Scientist: The binder covers a patch of strands, loops and helix on an Asp23/Gls24 family envelope stress response protein from an unclassified Spiroplasma. It is a nanobody, numbered sequentially along its chain.

Target: MKLIDVDKIAHIIKQVVSITPGVVAFAYSRENKENEDAIALEKDITPAIDVKKIEPNHYGVKIHIISSIHTNIFEVLQEVQHRVKYELEKQMEFDSNFKIDICIDDLISE

Starting nanobody: EVQLVESGGGLVQAGGSLRLSCVASGITFGGYFTAWYRQPPGNERDWVATIHGSRTFYADSVKGRFTVSRDNAKNTLYLQMNSLEPEDTATYYCWDQYDNIWGQGTLVTVSS

A model of the two together, with the target as the first chain:
Amino acid sequence: MKLIDVDKIAHIIKQVVSITPGVVAFAYSRENKENEDAIALEKDITPAIDVKKIEPNHYGVKIHIISSIHTNIFEVLQEVQHRVKYELEKQMEFDSNFKIDICIDDLISE
Amino acid sequence: EVQLVESGGGLVQAGGSLRLSCVASGITFGGYFTAWYRQPPGNERDWVATIHGSRTFYADSVKGRFTVSRDNAKNTLYLQMNSLEPEDTATYYCWDQYDNIWGQGTLVTVSS
């Protein structure tokens, strides 16, 4: 059984999320909840993505983003989640199931 | 098990005040966003207020009347609602963005 291609996953996520309304940037993944300010990523978005294997052909993916929308941020989360899940499963030819978790680490005005 | 539990809802006359609480268990509120939403009868869920650390954001319809705050030591999110109007009638939900978890809601009814 072939290991999941993390680089392919990251490429797909970058394409999808970059065109999603309300998303300004990817952010460094942080487990520490003490700081309020996220650190935006400029080019390599891999540090924003945590991938773990739940079961064979079933992966959990957590994605850290910064939003320009501060009104209905739940809707931004849902939109990103839905788009990423569909595109990952489609481009992996529906061989794998993905559980997508979106973390909105900061809100900024553009 | 992770839970958010809202309380403090009830029936109040227009012009009155209520304070809602949302207590988290199984998770710790942190520096991530937590928010209040409300769902008026027969309508979609609307955003009310968000808190992230010391920053607060409010829907235009509640600005100046509602105040969101958080007590991290008690793991509790608050919504102080003043100058209540009948249009504020709704079920109020707290939302933890980090774990994407909703509470069960607490009903607020504002009578004229």

Colleague: Every structure and outcome here is computed, not measured. This nanobody is the baseline until a variant beats it. Its CDR1 meets the target around K33 and I104, CDR2 reaches L107, and CDR3 and the framework cover F74.

Scientist: How do Y32->W, Y98->Q and N100->S affect the predicted favourability of binding?

Colleague: It drops sharply. Both tyrosines rest on target K33 and C103 in the baseline, and N100 on target L77. The variant has no reliable pose, so the cause is unclear.

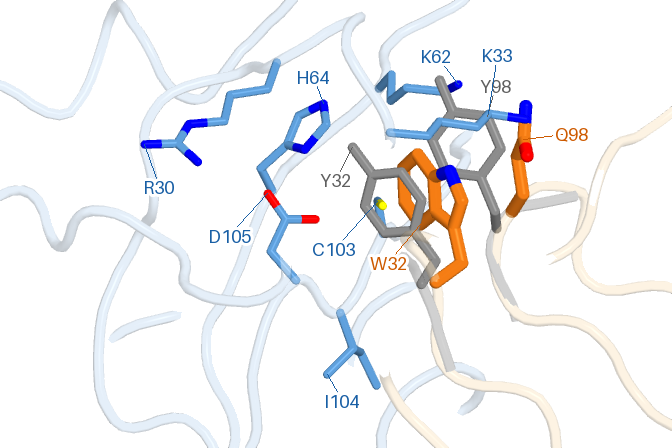
Y32->W and Y98->Q on the earlier pose near target K33 and C103, with old side chains gray, new ones orange and target residues blue. Each close-up shows one of several predicted models, with close polar atoms joined by dashes; the text follows the consensus of the predictions, so the two can differ.

Scientist: Does T28->Y with G31->Y gain or lose predicted affinity?

Colleague: It loses a lot. In CDR1, G31 makes a backbone hydrogen bond with target K33, which T28 grazes. Bulky rings may crowd that approach, though no convincing pose emerges.

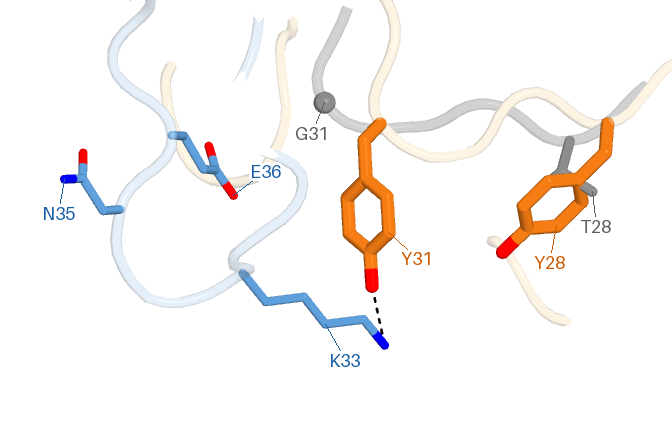
G31->Y and T28->Y near target K33, N35 and E36.

Scientist: Would F33->K and F57->Q tighten or loosen the modelled grip?

Colleague: Loosen it. F33 covers target I73, I104 and L107, and F57 lies on H70 and L107. Without those rings the nanobody docks differently, its new lysine pairing with target E31 and D50. Polar side chains probably suit the original greasy patch poorly.

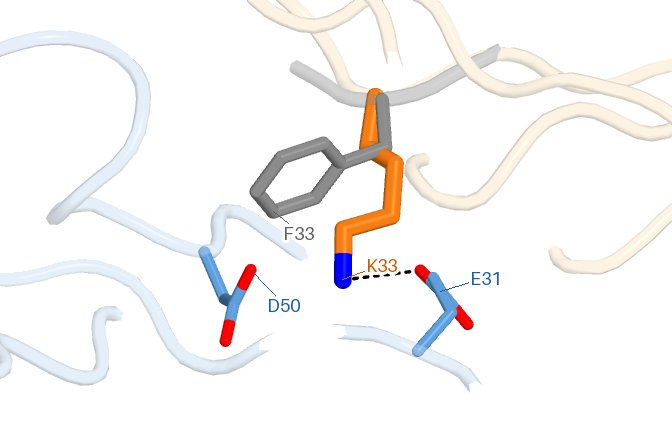
F33->K with target E31 and D50, the old binder laid onto the new pose.

Scientist: Is predicted binding lower or higher after G53->E, Q97->K and Y98->L?

Colleague: Much lower, with no trustworthy pose. In the baseline, Q97 in CDR3 hydrogen-bonds to the target's I102 backbone, beside Y98 on C103. G53 skims target E36, which might repel a glutamate.

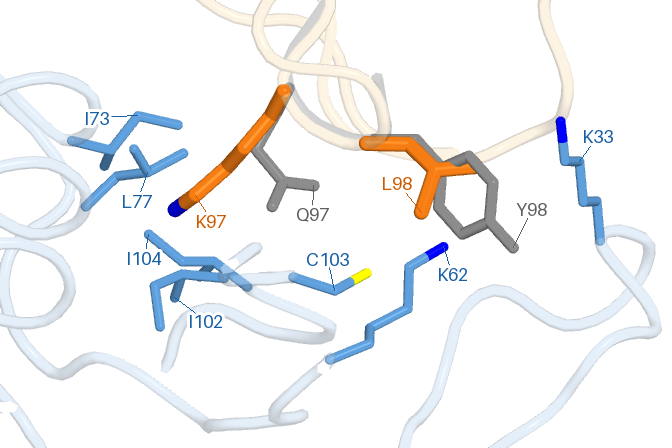
Q97->K and Y98->L on the earlier pose near target I102, C103 and I104.

Scientist: What do Y32->F and F57->M do to computed favourability?

Colleague: It falls steeply. Position 32 loses the hydroxyl that can bond to the target's R30 backbone, and 57 loses its ring against H70 and L107. The placement is too uncertain to say which matters.

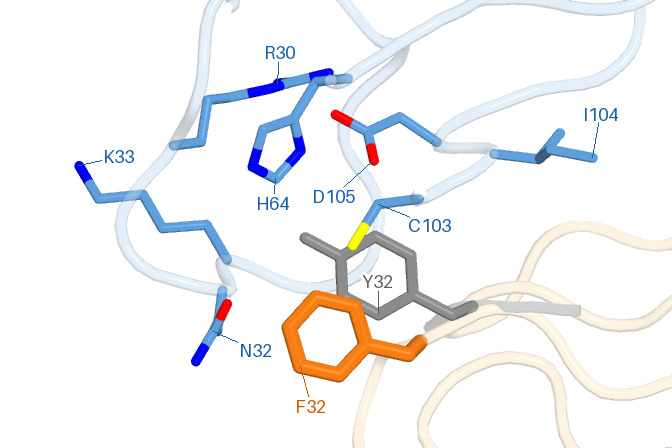
Y32->F near target R30, K33 and C103.

Scientist: Tell me whether Y32->Q, H52->L and Y98->N gain or lose affinity.

Colleague: They are predicted to lose heavily, and the docking is unresolved. Both rings on target K33 and C103 go, along with the histidine that bonds from CDR2 to the target's E36 backbone.

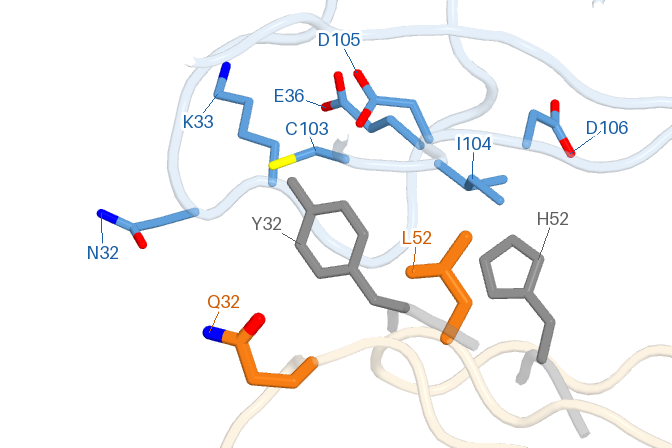
H52->L and Y32->Q near target K33, E36 and C103.

Scientist: Should G31->N with F33->L tighten the grip or loosen it?

Colleague: Tighten it, by prediction, so this becomes the baseline. N31 gives up the backbone bond to target K33 and just brushes E34 and N35. L33 keeps target I73 and I104 while covering less than phenylalanine. Binder T50 gains a bond to the target's H70 backbone, and binder H52 reaches L107. A smaller hydrophobic residue may let CDR2 settle closer, but neither swap is tested alone.

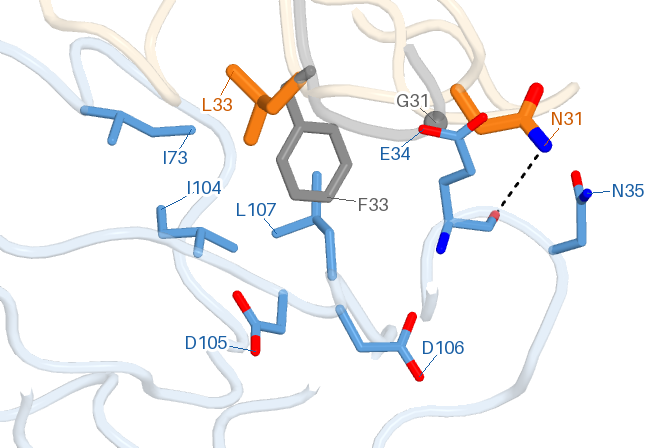
F33->L and G31->N near target E34, N35, I73 and I104.

Scientist: After T50->G, F57->V and Q97->P, is expected binding higher or lower?

Colleague: Far lower, and no pose is dependable. The swaps remove the side chains bonding to the target's backbone at H70, I102 and I104, plus the ring on H70 and L107. Proline has no hydrogen bond donor to offer that strand.

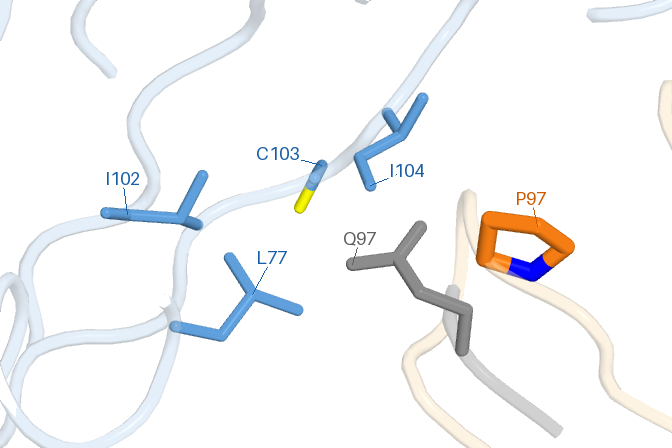
Q97->P near target I102, C103 and I104.

Scientist: How does predicted favourability respond to H52->L and F57->Y?

Colleague: It goes well down. L52 keeps target D106 but leaves L107, while Y57 trades target H70 for I69. The pose shifts, and framework Y37 loses target N72, so changes in CDR2 appear to unsettle distant contacts.

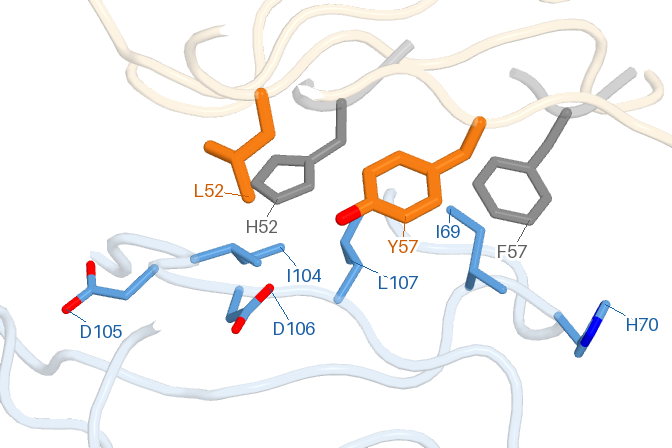
H52->L and F57->Y near target I69, H70, D106 and L107.

Scientist: Does the variant with N31->D, Q97->N and D99->Y gain or lose affinity?

Colleague: It gains predicted affinity and becomes the baseline. D31 goes from a glancing touch to a bond with the target's N35 backbone. The shorter N97 packs less but keeps the bonds to target I102 and I104. Binder Y98 and N100 add bonds to target K62 and D101, perhaps because CDR3 fits the strands better. Position 99 has no lasting contact before or after, so its role is unexplained.

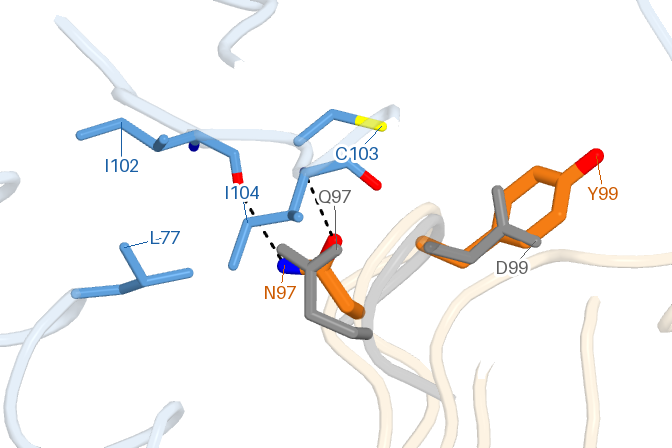
Q97->N and D99->Y near target I102, C103 and I104.

Scientist: Would D31->N and L33->P tighten or loosen the computed grip?

Colleague: Tighten it, and both carry into the baseline. Residue 31 moves its bond from the target's N35 backbone to that of E36. P33 leaves target I73 but holds I104 and L107, and neighbouring Y32 gains packing on target H64, C103 and I104. Proline restricts the backbone and may position that tyrosine, though N31 could contribute.

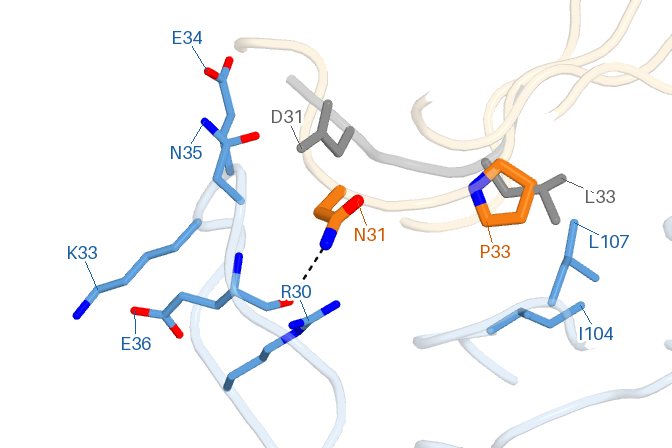
D31->N and L33->P near target N35, E36, I104 and L107.

Scientist: Is modelled binding lower or higher with G30->T, Y32->T and P33->I?

Colleague: Much lower. I33 still meets target I104 and L107, but the pose shifts and neither threonine holds a contact. G30's bond to target N32 goes, as do Y32's broad packing and its bond to D105. Threonine is probably too short to replace that ring.

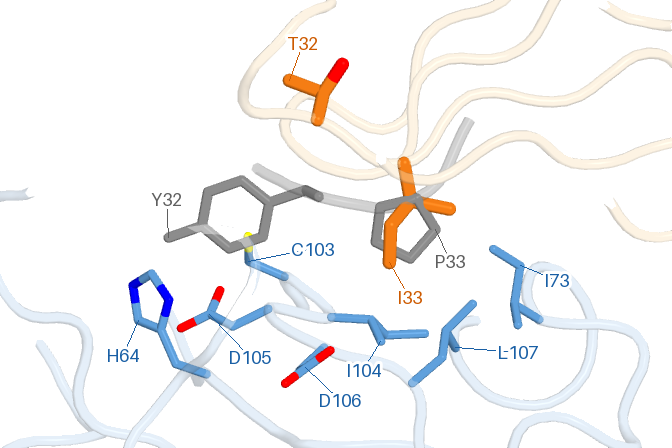
Y32->T and P33->I near target H64, C103, I104 and L107.

Scientist: And the predicted favourability with P33->R and Y98->D?

Colleague: It drops a long way, leaving no credible pose. Charges replace the proline on target I104 and L107 and the ring on target N32, K62 and C103. Burying either would probably be costly.

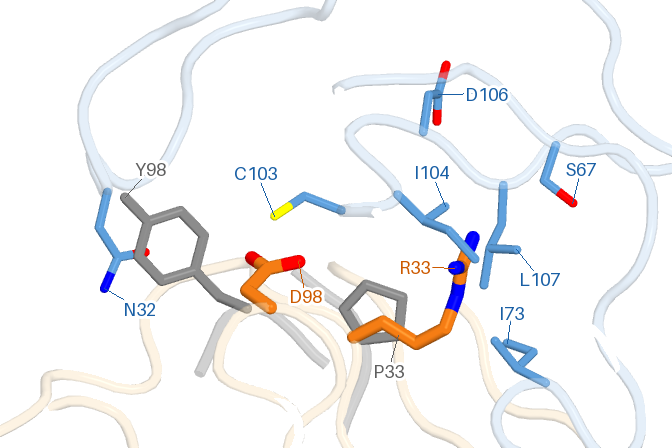
P33->R and Y98->D on the earlier pose near target N32, C103, I104 and L107.

Scientist: Do T28->L, T50->Y and N100->Q gain or lose expected affinity?

Colleague: They lose a great deal. Residue 28 drops its bond to target N32, and Q100 bonds to the target's I102 backbone instead of D101. Y50 presses on target I73 and L107, which threonine only skims. That bulk may drive the accompanying shift in pose, which takes binder Y32 off H64 and I104.

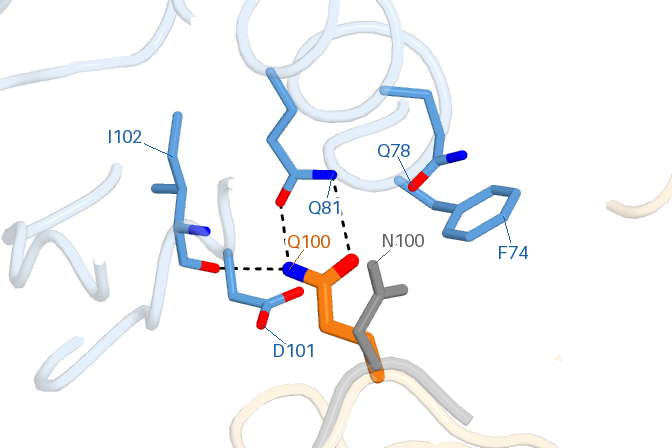
N100->Q near target D101 and I102.

Scientist: Would Y32->F with P33->A tighten or loosen things?

Colleague: Loosen them, in the prediction. F32 keeps only its packing on target D105, with no hydroxyl to bond there. A33 hardly reaches target I104 and leaves L107. Both the hydroxyl and proline's ring plausibly help seat CDR1.

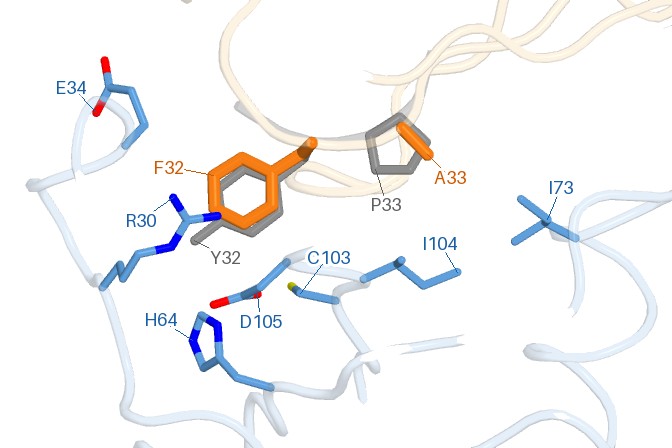
Y32->F and P33->A near target H64, I104 and D105.

Scientist: Is predicted binding lower or higher after P33->L and Y98->D?

Colleague: Far lower, although D98 forms a salt bridge with target K62 and still touches C103. It loses tyrosine's contact with target N32. L33 returns to target I73 and I104, and binder Y32 loses the packing that arrived with proline. The charge pair seems poor compensation.

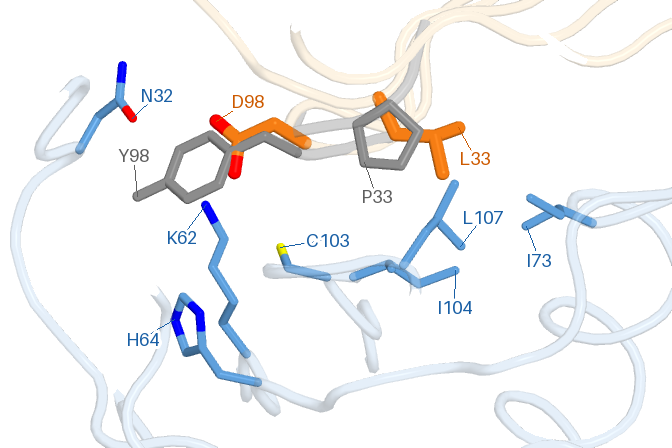
Y98->D and P33->L near target K62, I73, C103 and I104.

Scientist: How is computed favourability affected by F57->G and N100->Y?

Colleague: It falls sharply. Y100 trades the bond to target D101 for one to the I102 backbone and adds packing on L77. But G57 scarcely meets target H70, where phenylalanine sits, and binder Y32 loses H64, I104 and D105. New contacts in CDR3 apparently cannot offset those losses.

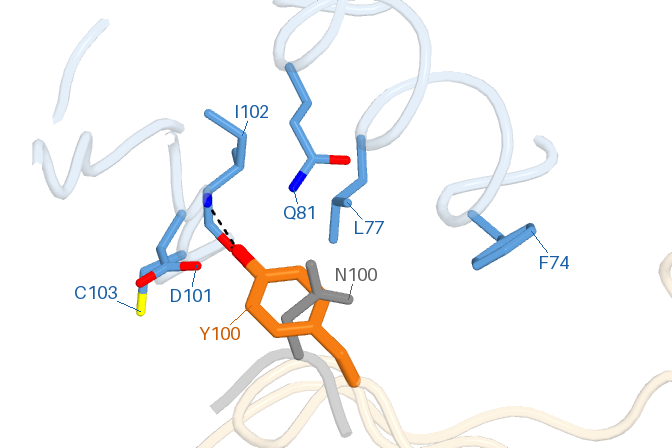
N100->Y near target L77, D101 and I102.

Scientist: Does Y32->R with R55->S gain or lose predicted affinity?

Colleague: It loses substantially. R32 only grazes target K33 instead of lying across the strands, and S55 drops arginine's bond to the target's L107 backbone. The pose shifts, and binder N97 loses its bond to I102. The baseline stands.

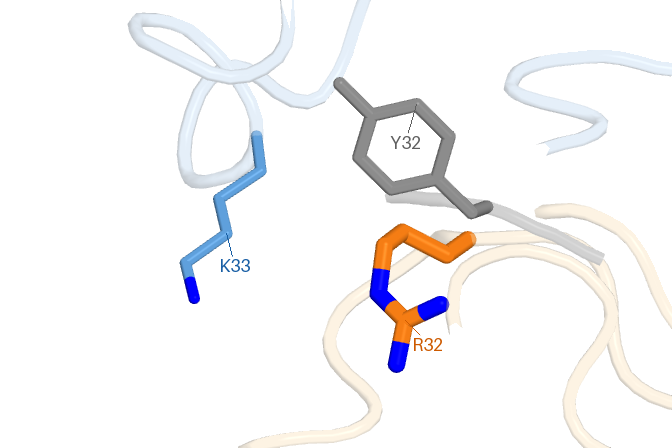
Y32->R near target K33, the old binder laid onto the new pose.

Scientist: Which design is best overall?

Colleague: The one carrying G31->N, F33->P, Q97->N and D99->Y. It is predicted to bind far better than the start, with a confidently modelled interface.

Its sequence is: EVQLVESGGGLVQAGGSLRLSCVASGITFGNYPTAWYRQPPGNERDWVATIHGSRTFYADSVKGRFTVSRDNAKNTLYLQMNSLEPEDTATYYCWDNYYNIWGQGTLVTVSS

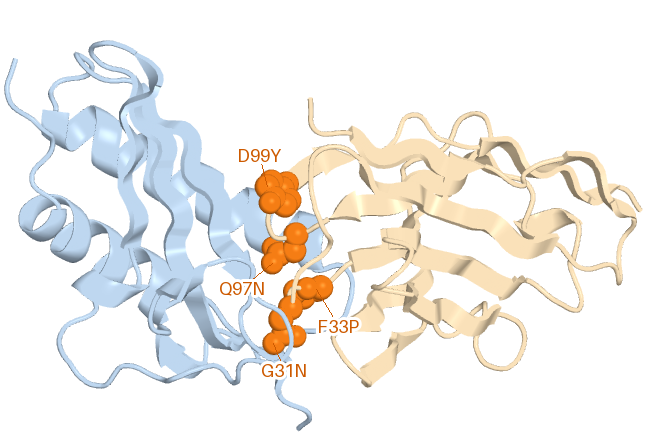
The whole final complex, with the target pale blue, the binder pale orange and side chains that differ from the start as orange spheres.

Scientist: So what does this target want from a binder?

Colleague: The predictions favor tyrosines at binder positions 32 and 98, flanking target C103, and a compact nonpolar residue at 33 on I104 and L107, with proline in the best design. They favor asparagines at 31, 97 and 100, bonding to the target's E36 backbone, its I102 and I104 backbone, and D101. In CDR2, H52 and R55 hold the L107 region and F57 covers H70. Binder Y37, W47, W95 and W102 cover target T71 through F74, though none is varied.

They disfavor charge at 33, bulk at 50, and replacing Y32, F57 or Y98, even for a new salt bridge. Since every variant combines swaps, each preference for a single position remains an inference.